Edits to a minibinder against the UPF0102 protein COW52_04010

The target was the bacterial UPF0102 protein COW52_04010, with the sequence MHNLILGKIGERKAIRYLRKHGYVILTTNYRTPLGEIDIIAREENTLVFIEVKTRSNDGYGLPQEAVDRRKQHRLIRMAHAFLNDRGDQGMTCRFDVVAVLIGAAGRTREIELIRDAFVESSE

The starting binder was MKLSKKVKEAIKEAKEMVANGFSEEELKAFVSKIFKELSNKETGDLMLWLLDAGDDNEGLGKILMIIFKGASEDIKKAYLKVLEENL

Predicted starting complex, target first:
């Protein structure tokens, strides 16, 4: 499987999975000067910012990587920018990770939804 | 995504096979029919449909795998192009 589309397949799988589990997808690939948020969704009254981690078990995929703390901090800042732009008063927010393992032909081998994968530093 | 009549018929047959159960011989015959009757693009469209549907149905996912394993390089290229155009 060509690595250029592996991430796109993973995102497609994540979106389908999230919808089946009660998420409403608001936007994908939200770009800011600080970077990109893969998926922004709503679960009931919670705004959810989602990172998709895609890997392959056919020996040619990307290594599995955790969302490091620098990426976490960037995601939090991008989430605040999104909230400010939309004026979403009173909505709680959360950060989730969807880990997708892709096999031959792009077939899903495993999907794991890690709800509340990291938290905003307290202030 | 617009699906041709042939792709829609192939989807129906795949669903029936999974619902009724299928032998290895029936699966091979189905895959041979797909390669004979569908264009490369139509085969790619079918494979994308199976990719999505296979997440919810192991039998449909298995059918995708067998089509992929038997596909010519031209069919595999058509599948990748369909993926690129629809992802």
């Amino acid at each position: 499987m060509h690595n250029l589309i592996l991430g796109k397949i993973g995102e497609r799988k994540a979106i389908r999975y999230l919808r089946k589990h009660g998420y409403v997808i608001l936007t994908t690939n939200y770009r800011t000067p600080l970077g990109e948020i893969d998926i922004i969704a709503r679960e009931e009254n919670t705004l959810v910012f989602i990172e998709v981690k895609t890997r392959s078990n056919d020996g040619y995929g990307l290594p599995q990587e955790a969302v490091d703390r620098r990426k976490q901090h960037r995601l939090i800042r991008m989430a605040h920018a999104f909230l400010n732009d939309r004026g979403d008063q009173g909505m709680t927010c959360r950060f989730d990770v969807v880990a997708v393992l892709i096999g031959a032909a792009g077939r899903t081998r495993e999907i794991e939804l890690i709800r509340d994968a990291f938290v905003e530093s307290s202030e | 995504m617009k699906l041709s009549k042939k792709v829609k018929e192939a989807i129906k047959e795949a669903k029936e096979m999974v619902a009724n159960g299928f032998s290895e011989e029936e699966l091979k015959a189905f895959v041979s029919k797909i390669f004979k009757e569908l264009s490369n693009k139509e085969t790619g469209d079918l494979m994308l449909w199976l990719l999505d549907a296979g997440d919810d149905n192991e039998g449909l996912g298995k059918i995708l795998m067998i089509i992929f394993k038997g596909a010519s390089e031209d069919i595999k290229k058509a599948y990748l192009k369909v993926l690129e155009e629809n992802l």

All structures and binding effects described here, however plausible, were computed and not measured.

The first mutant changed binder aspartate 55 to glycine. The aspartate, in helix 3, formed salt bridges with the target's Lys13 and Arg16 and a hydrogen bond with Thr108. Looking at this edit, the predicted binding verdict was strongly unfavorable. No reliable pose emerged, probably because glycine offered neither charge nor a hydrogen-bonding side chain. The starting design remained the baseline.

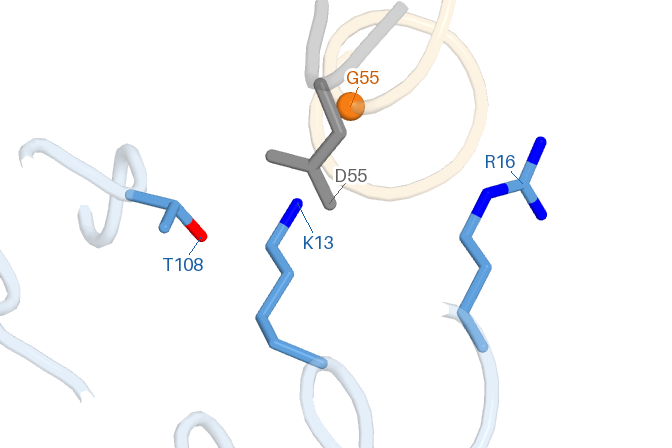
Aspartate 55 to glycine near target Lys13, Arg16 and Thr108, with the old side chain gray, the new one orange and target residues blue. Dashes in these pictures mark polar contacts in a single prediction; a bond that most other predictions lack is treated as absent in the text.

The next mutant combined leucine 51 to phenylalanine, aspartate 52 to methionine and leucine 87 to phenylalanine. Leu51 lay against the target's Lys13 and Gly106, Asp52 paired with Arg12, and the terminal Leu87 touched Lys8, Ile9 and Arg12. Applied to this binder, the edits were predicted to be highly detrimental. The complex could not be placed with confidence. Added bulk or the lost charge might have been responsible, but their effects could not be separated.

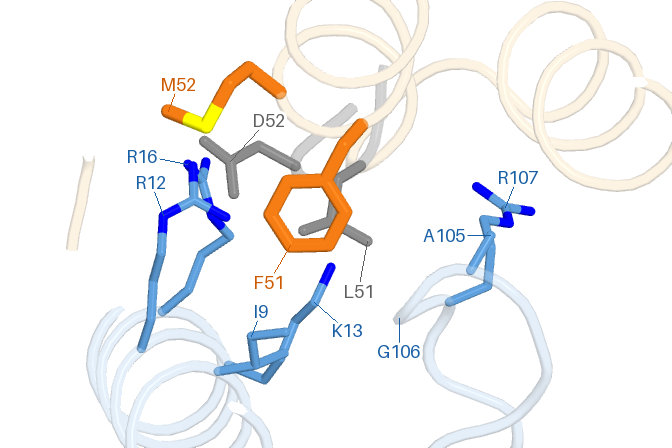
Leucine 51 to phenylalanine and aspartate 52 to methionine, near target Arg12, Lys13, Arg16 and Gly106.

Aspartate 55 to glutamine again altered the partner of the target's Lys13, Arg16 and Thr108. This edit made the binder bind worse in the prediction, and its pose was uncertain. Glutamine could still form hydrogen bonds but was longer and neutral, which suggested that the site needed a short, charged side chain.

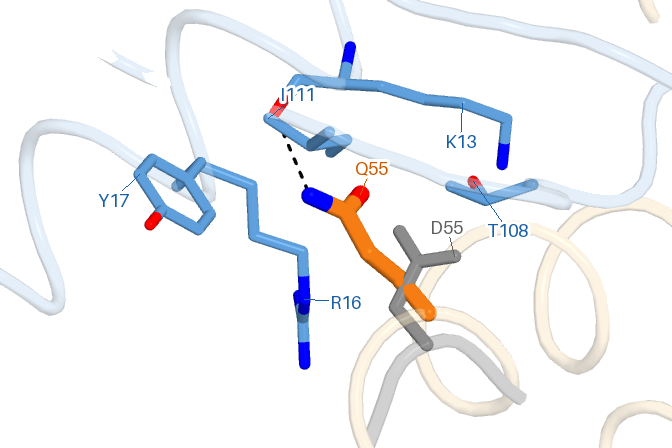
Aspartate 55 to glutamine, near target Lys13, Arg16 and Thr108.

Aspartate 52 to tyrosine replaced the helix 3 residue that formed a salt bridge with the target's Arg12 and also contacted Arg16. The computed binding verdict was that it worsened. Tyrosine rested on Arg12 without the ion pair, and binder Leu51 and Asp55 lost contacts with Lys13. A ring was apparently a poor substitute for a carboxylate on this basic surface.

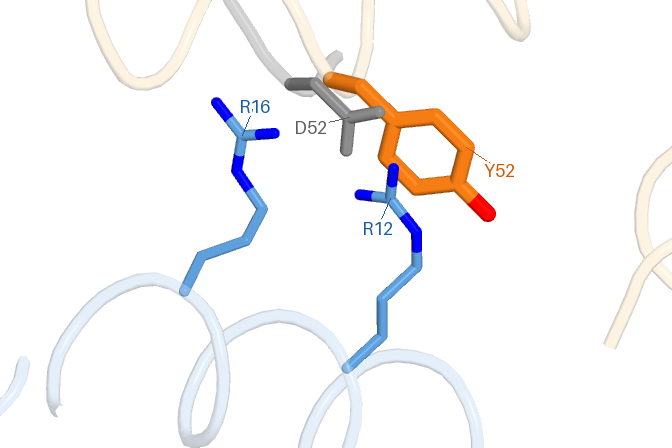
Aspartate 52 to tyrosine, near target Arg12 and Arg16.

Leucine 83 to isoleucine changed a helix 5 residue that lay on the target's Ile5. For this mutant, predicted binding improved greatly, and it became the baseline. The pose shifted, bringing Ile83 against the target's Lys8, binder Leu48 against Arg12 and Leu51 against Ile9. Binder Gly54 gained a backbone hydrogen bond to Arg107, while those from Leu51 and Asp52 were lost. The gain probably came from this reseating of the interface more than from any single isoleucine contact.

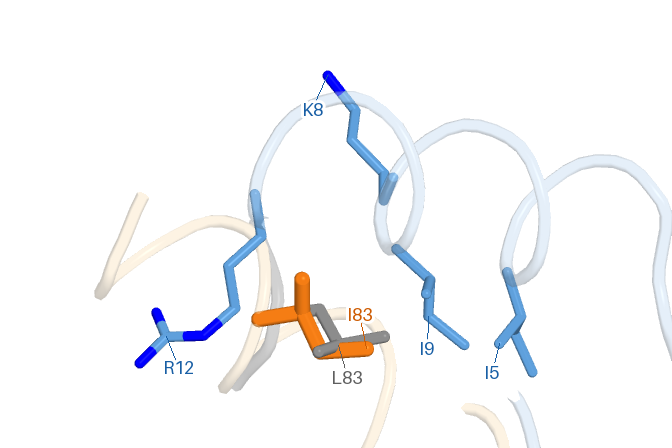
Leucine 83 to isoleucine, with the old binder laid onto the new pose, near target Ile5, Lys8, Ile9 and Arg12.

Leucine 48 to glutamate altered the helix 3 residue now resting on the target's Arg12. The change was predicted to destabilize binding, although glutamate kept the contact and added a salt bridge. Arg12 already had binder Asp52 as a partner, so a second acid may have been worth less than leucine's nonpolar cover.

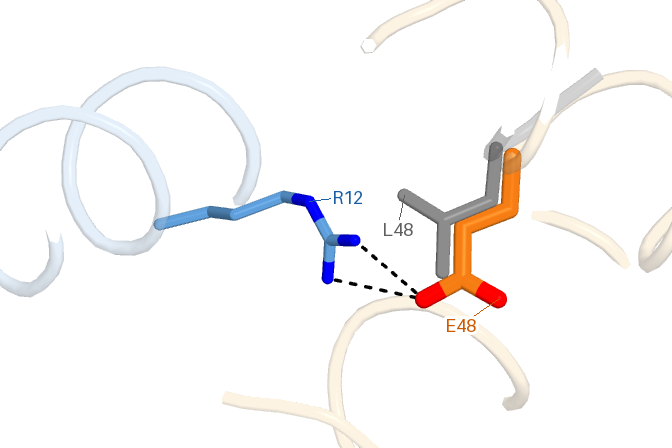
Leucine 48 to glutamate, beside target Arg12.

Glutamate 58 to aspartate shortened a helix 4 side chain that leaned on the target's Arg107. Looking at this edit, the computed verdict was neutral, and the baseline stood. Aspartate formed a salt bridge with Arg107, perhaps too exposed to solvent to add much.

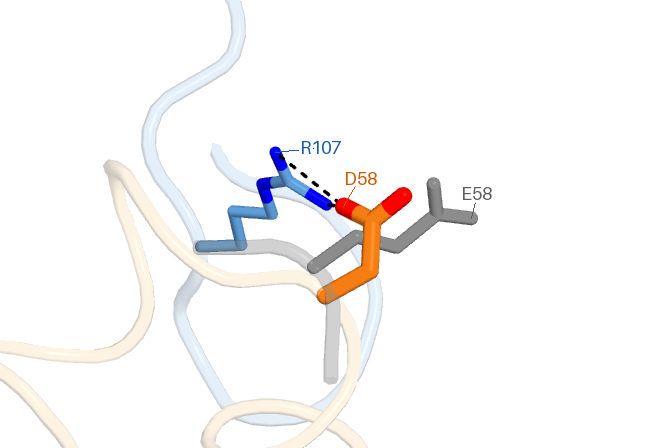
Glutamate 58 to aspartate, beside target Arg107.

Three edits then came together: glycine 61 to methionine, methionine 65 to glutamate and lysine 76 to leucine. In helix 4, Gly61 grazed the target's Ala105 and Met65 rested on it, while Lys76 in helix 5 touched Ile5. Applied together, they were predicted to be beneficial, and all three entered the baseline. Met61 reached the target's Arg107, Glu65 stayed on Ala105, and Leu76 covered Met1 and Ile5. Binder Phe68 gained contact with Ala105 and Ile83 with Ile9, though the Gly54 hydrogen bond disappeared. Broader nonpolar packing was a plausible reason, but no one edit could be credited.

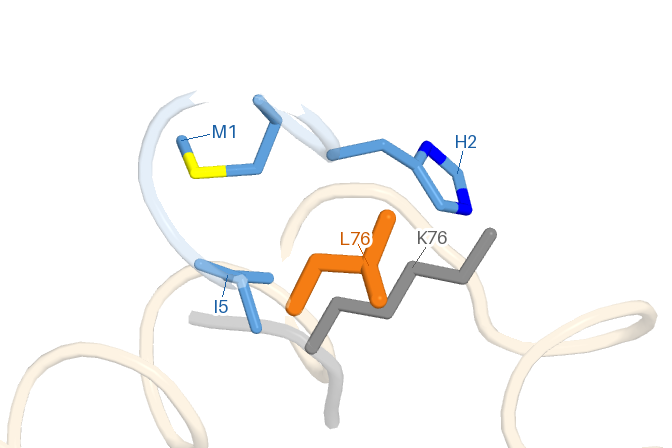
Lysine 76 to leucine, near target Met1, His2 and Ile5.

Glutamate 73 to aspartate changed a helix 5 residue that only brushed the target's Met1. The edit left predicted binding about the same and was not kept. Aspartate made no lasting contact, consistent with a position at the rim, and binder Ile83 lost touch with Ile9 at no evident cost.

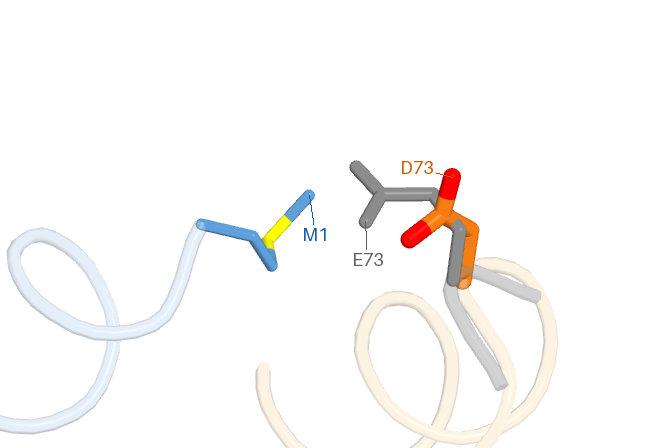
Glutamate 73 to aspartate, near target Met1.

Isoleucine 83 to arginine replaced the side chain seated against the target's Lys8 and Ile9. The predicted binding verdict was that it worsened sharply, and no dependable pose was found. A long, positive side chain probably could not fit a nonpolar seat flanked by the target's Lys8 and Arg12.

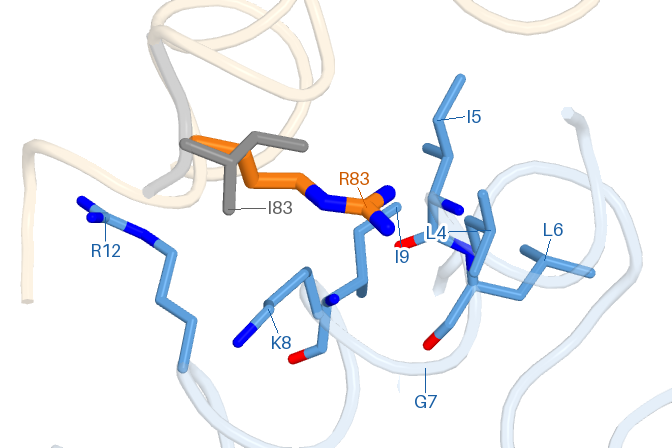
Isoleucine 83 to arginine, laid onto the baseline pose, near target Ile5, Lys8, Ile9 and Arg12.

Another mutant joined aspartate 55 to serine, leucine 64 to tyrosine and glutamate 84 to glutamine. Asp55 held the target's Lys13 and Thr108, Leu64 scarcely reached Ala105, and Glu84 lay along Lys8. For this mutant, modelled binding deteriorated. Tyr64 hydrogen-bonded to the Ala105 backbone and Gln84 stayed on Lys8, but Ser55 had no stable partner. Losing the aspartate was the likeliest cause, given the earlier mutants at 55, though it was not isolated here.

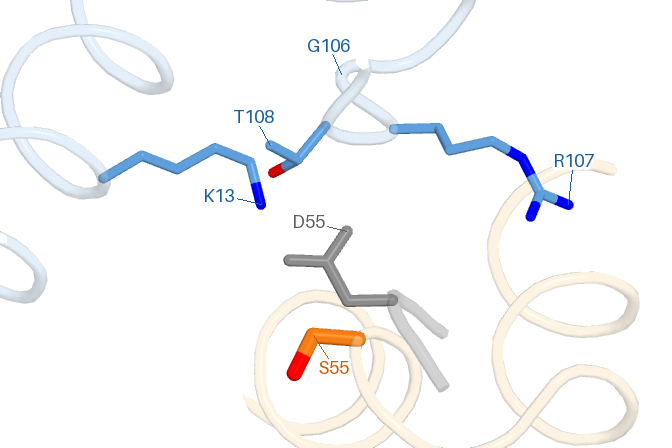
Aspartate 55 to serine, near target Lys13 and Thr108.

Glutamate 58 to leucine removed a charge that by now had little contact with the target's Arg107. The change was predicted to be neutral for binding and was set aside. Leucine settled against the arginine, suggesting that this position tolerated either kind of chemistry.

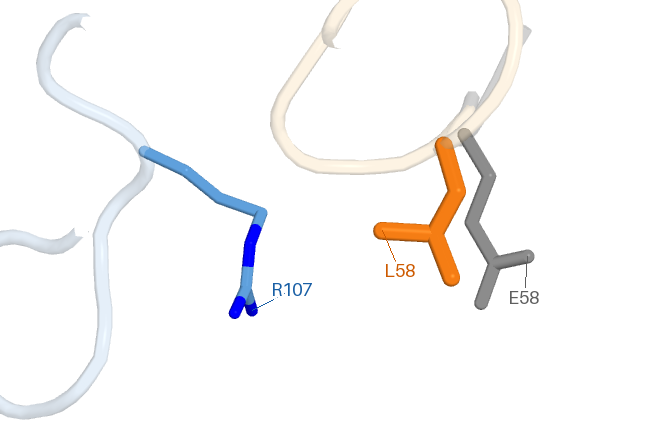
Glutamate 58 to leucine, beside target Arg107.

Glycine 54 to alanine, methionine 61 to tyrosine and isoleucine 83 to leucine were tried together. Gly54 skimmed the target's Arg107, Met61 lay on it, and Ile83 touched Lys8 and Ile9. Looking at the set, the predicted verdict was neutral, so the baseline stayed. Ala54 made a backbone hydrogen bond to Arg107, Tyr61 bonded to the backbone of Ala104 and Ala105, and Leu83 kept both of isoleucine's contacts. Leucine may have been adequate once the new pose was established, or gains and losses may have cancelled.

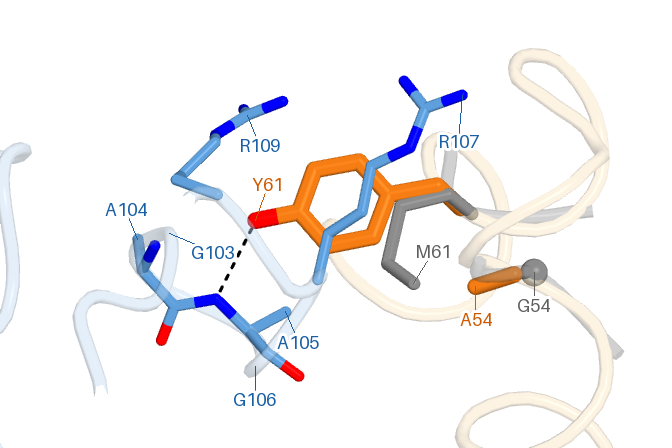
Methionine 61 to tyrosine and glycine 54 to alanine, near target Ala104, Ala105 and Arg107.

Leucine 80 to asparagine altered a helix 5 residue spanning the target's Leu4, Ile5 and Lys8. Applied to the baseline, it was predicted to be detrimental. Asparagine still touched Leu4 and Ile5 but not Lys8, and binder Ile83 slipped off Ile9. A polar amide was probably ill suited to this hydrophobic face.

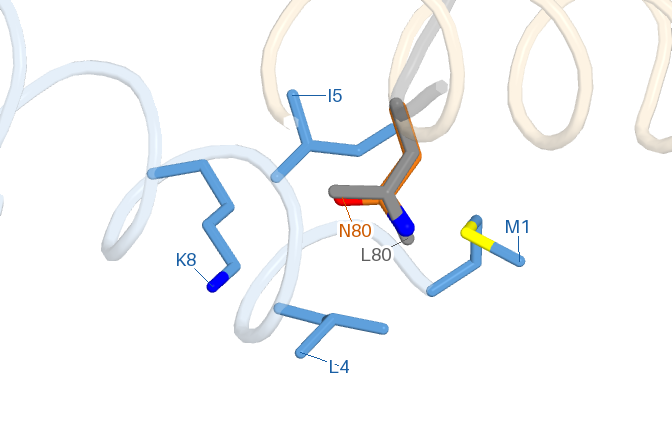
Leucine 80 to asparagine, near target Leu4, Ile5 and Lys8.

Glutamate 58 to aspartate was tried again on the present baseline, where the glutamate was just within reach of the target's Arg107. The binder was predicted to bind essentially no differently, and the edit was not adopted. The salt bridge formed once more, again apparently contributing little.

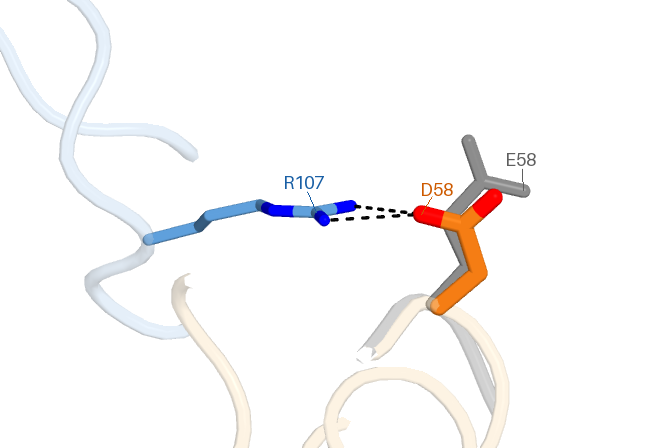
Glutamate 58 to aspartate on the later baseline, beside target Arg107.

Glutamate 65 to arginine reversed the charge of a residue resting on the target's Ala105. The computed verdict was that binding worsened. Arginine kept that contact, and binder Asp52 and Leu87 each gained one, so packing did not explain the loss. Repulsion from the target's nearby Arg107 was a possible cause.

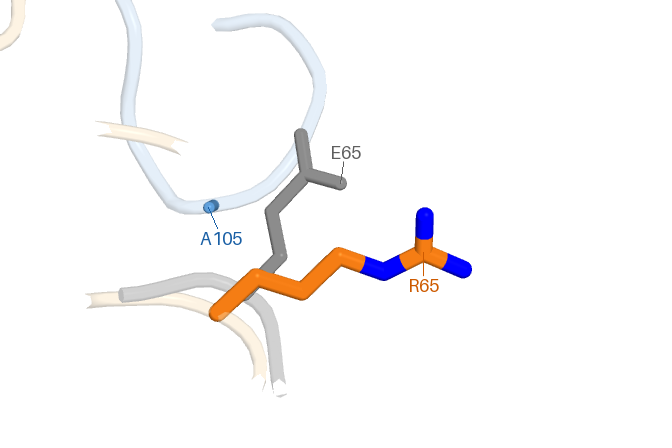
Glutamate 65 to arginine, beside target Ala105.

Asparagine 57 to tryptophan was combined with tyrosine 79 to glutamate and glutamate 84 to aspartate. Asn57, in a loop, hardly met the target's Arg107, while Tyr79 covered Ile5 and Glu84 touched Lys8. For this mutant, predicted binding deteriorated severely, and the pose was unresolved. Placing a charge against Ile5 was a plausible culprit, though the other edits could have contributed.

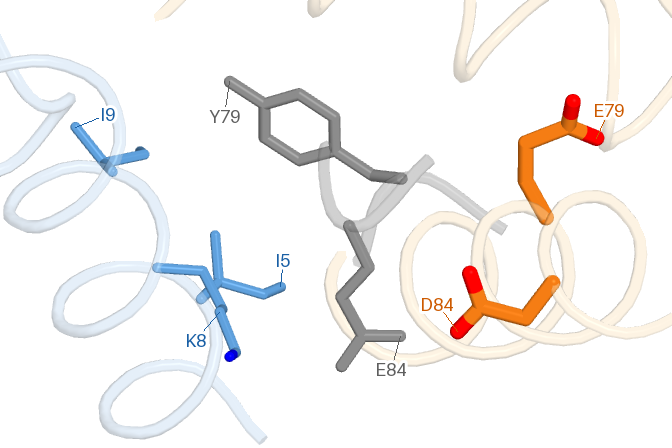
Tyrosine 79 to glutamate and glutamate 84 to aspartate, laid onto the baseline pose, near target Ile5, Lys8 and Ile9.

Glutamate 84 to tyrosine, asparagine 86 to tyrosine and leucine 87 to glutamate remodelled the binder's C terminus. Glu84 touched the target's Lys8, Asn86 made a backbone hydrogen bond to Arg12, and Leu87 lay on Arg12 and Ile15. The combination was predicted to destabilize binding. Both tyrosines preserved the old contacts, whereas Glu87 traded its packing for a salt bridge with Lys8, close to the like-charged Glu11. That trade may have been costly, but the three edits were not separated.

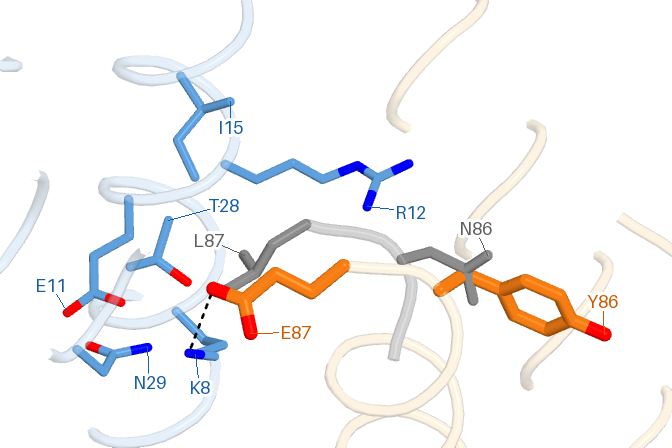
Leucine 87 to glutamate and asparagine 86 to tyrosine, near target Lys8, Glu11, Arg12 and Ile15.

The best design overall carried leucine 83 to isoleucine, glycine 61 to methionine, methionine 65 to glutamate and lysine 76 to leucine. It was predicted to bind far better than the start, with a confidently modelled interface. Its sequence was MKLSKKVKEAIKEAKEMVANGFSEEELKAFVSKIFKELSNKETGDLMLWLLDAGDDNEGLMKILEIIFKGASEDILKAYLKVIEENL

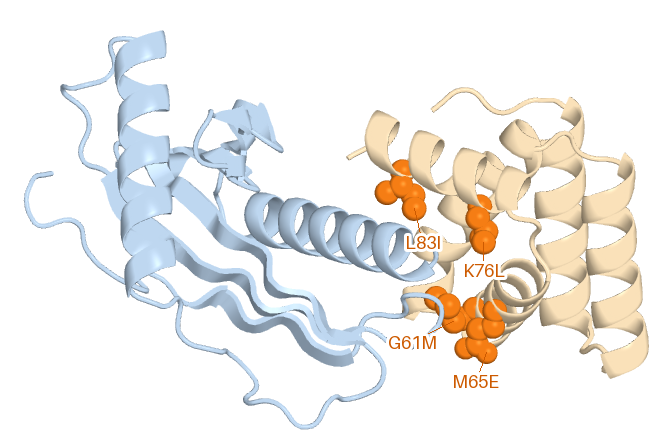
The final complex, with the target pale blue, the binder pale orange and side chains that differ from the start as orange spheres.

Against this target, the predictions favored a nonpolar binder face on the N-terminal helix and the adjoining Met1. Binder Phe68, Leu76, Tyr79 and Leu80 gathered around the target's Ile5, with Ile83 on Lys8 and Ile9, Leu51 on Ile9 and Lys13, and Leu48 and Leu87 on Arg12. Beside this packing they favored two short acids, Asp52 for the target's Arg12 and Asp55 for Lys13 and Thr108. Along the target's loop, binder Met61 covered Arg107 and Glu65 met Ala105, while positions 58 and 73 tolerated the changes tried.

The predictions argued against removing either aspartate, putting arginine at 65 or 83, or making 48 or 80 polar. Extra salt bridges brought no computed gain in themselves, and mutants that bought one by giving up a packed leucine fared worse.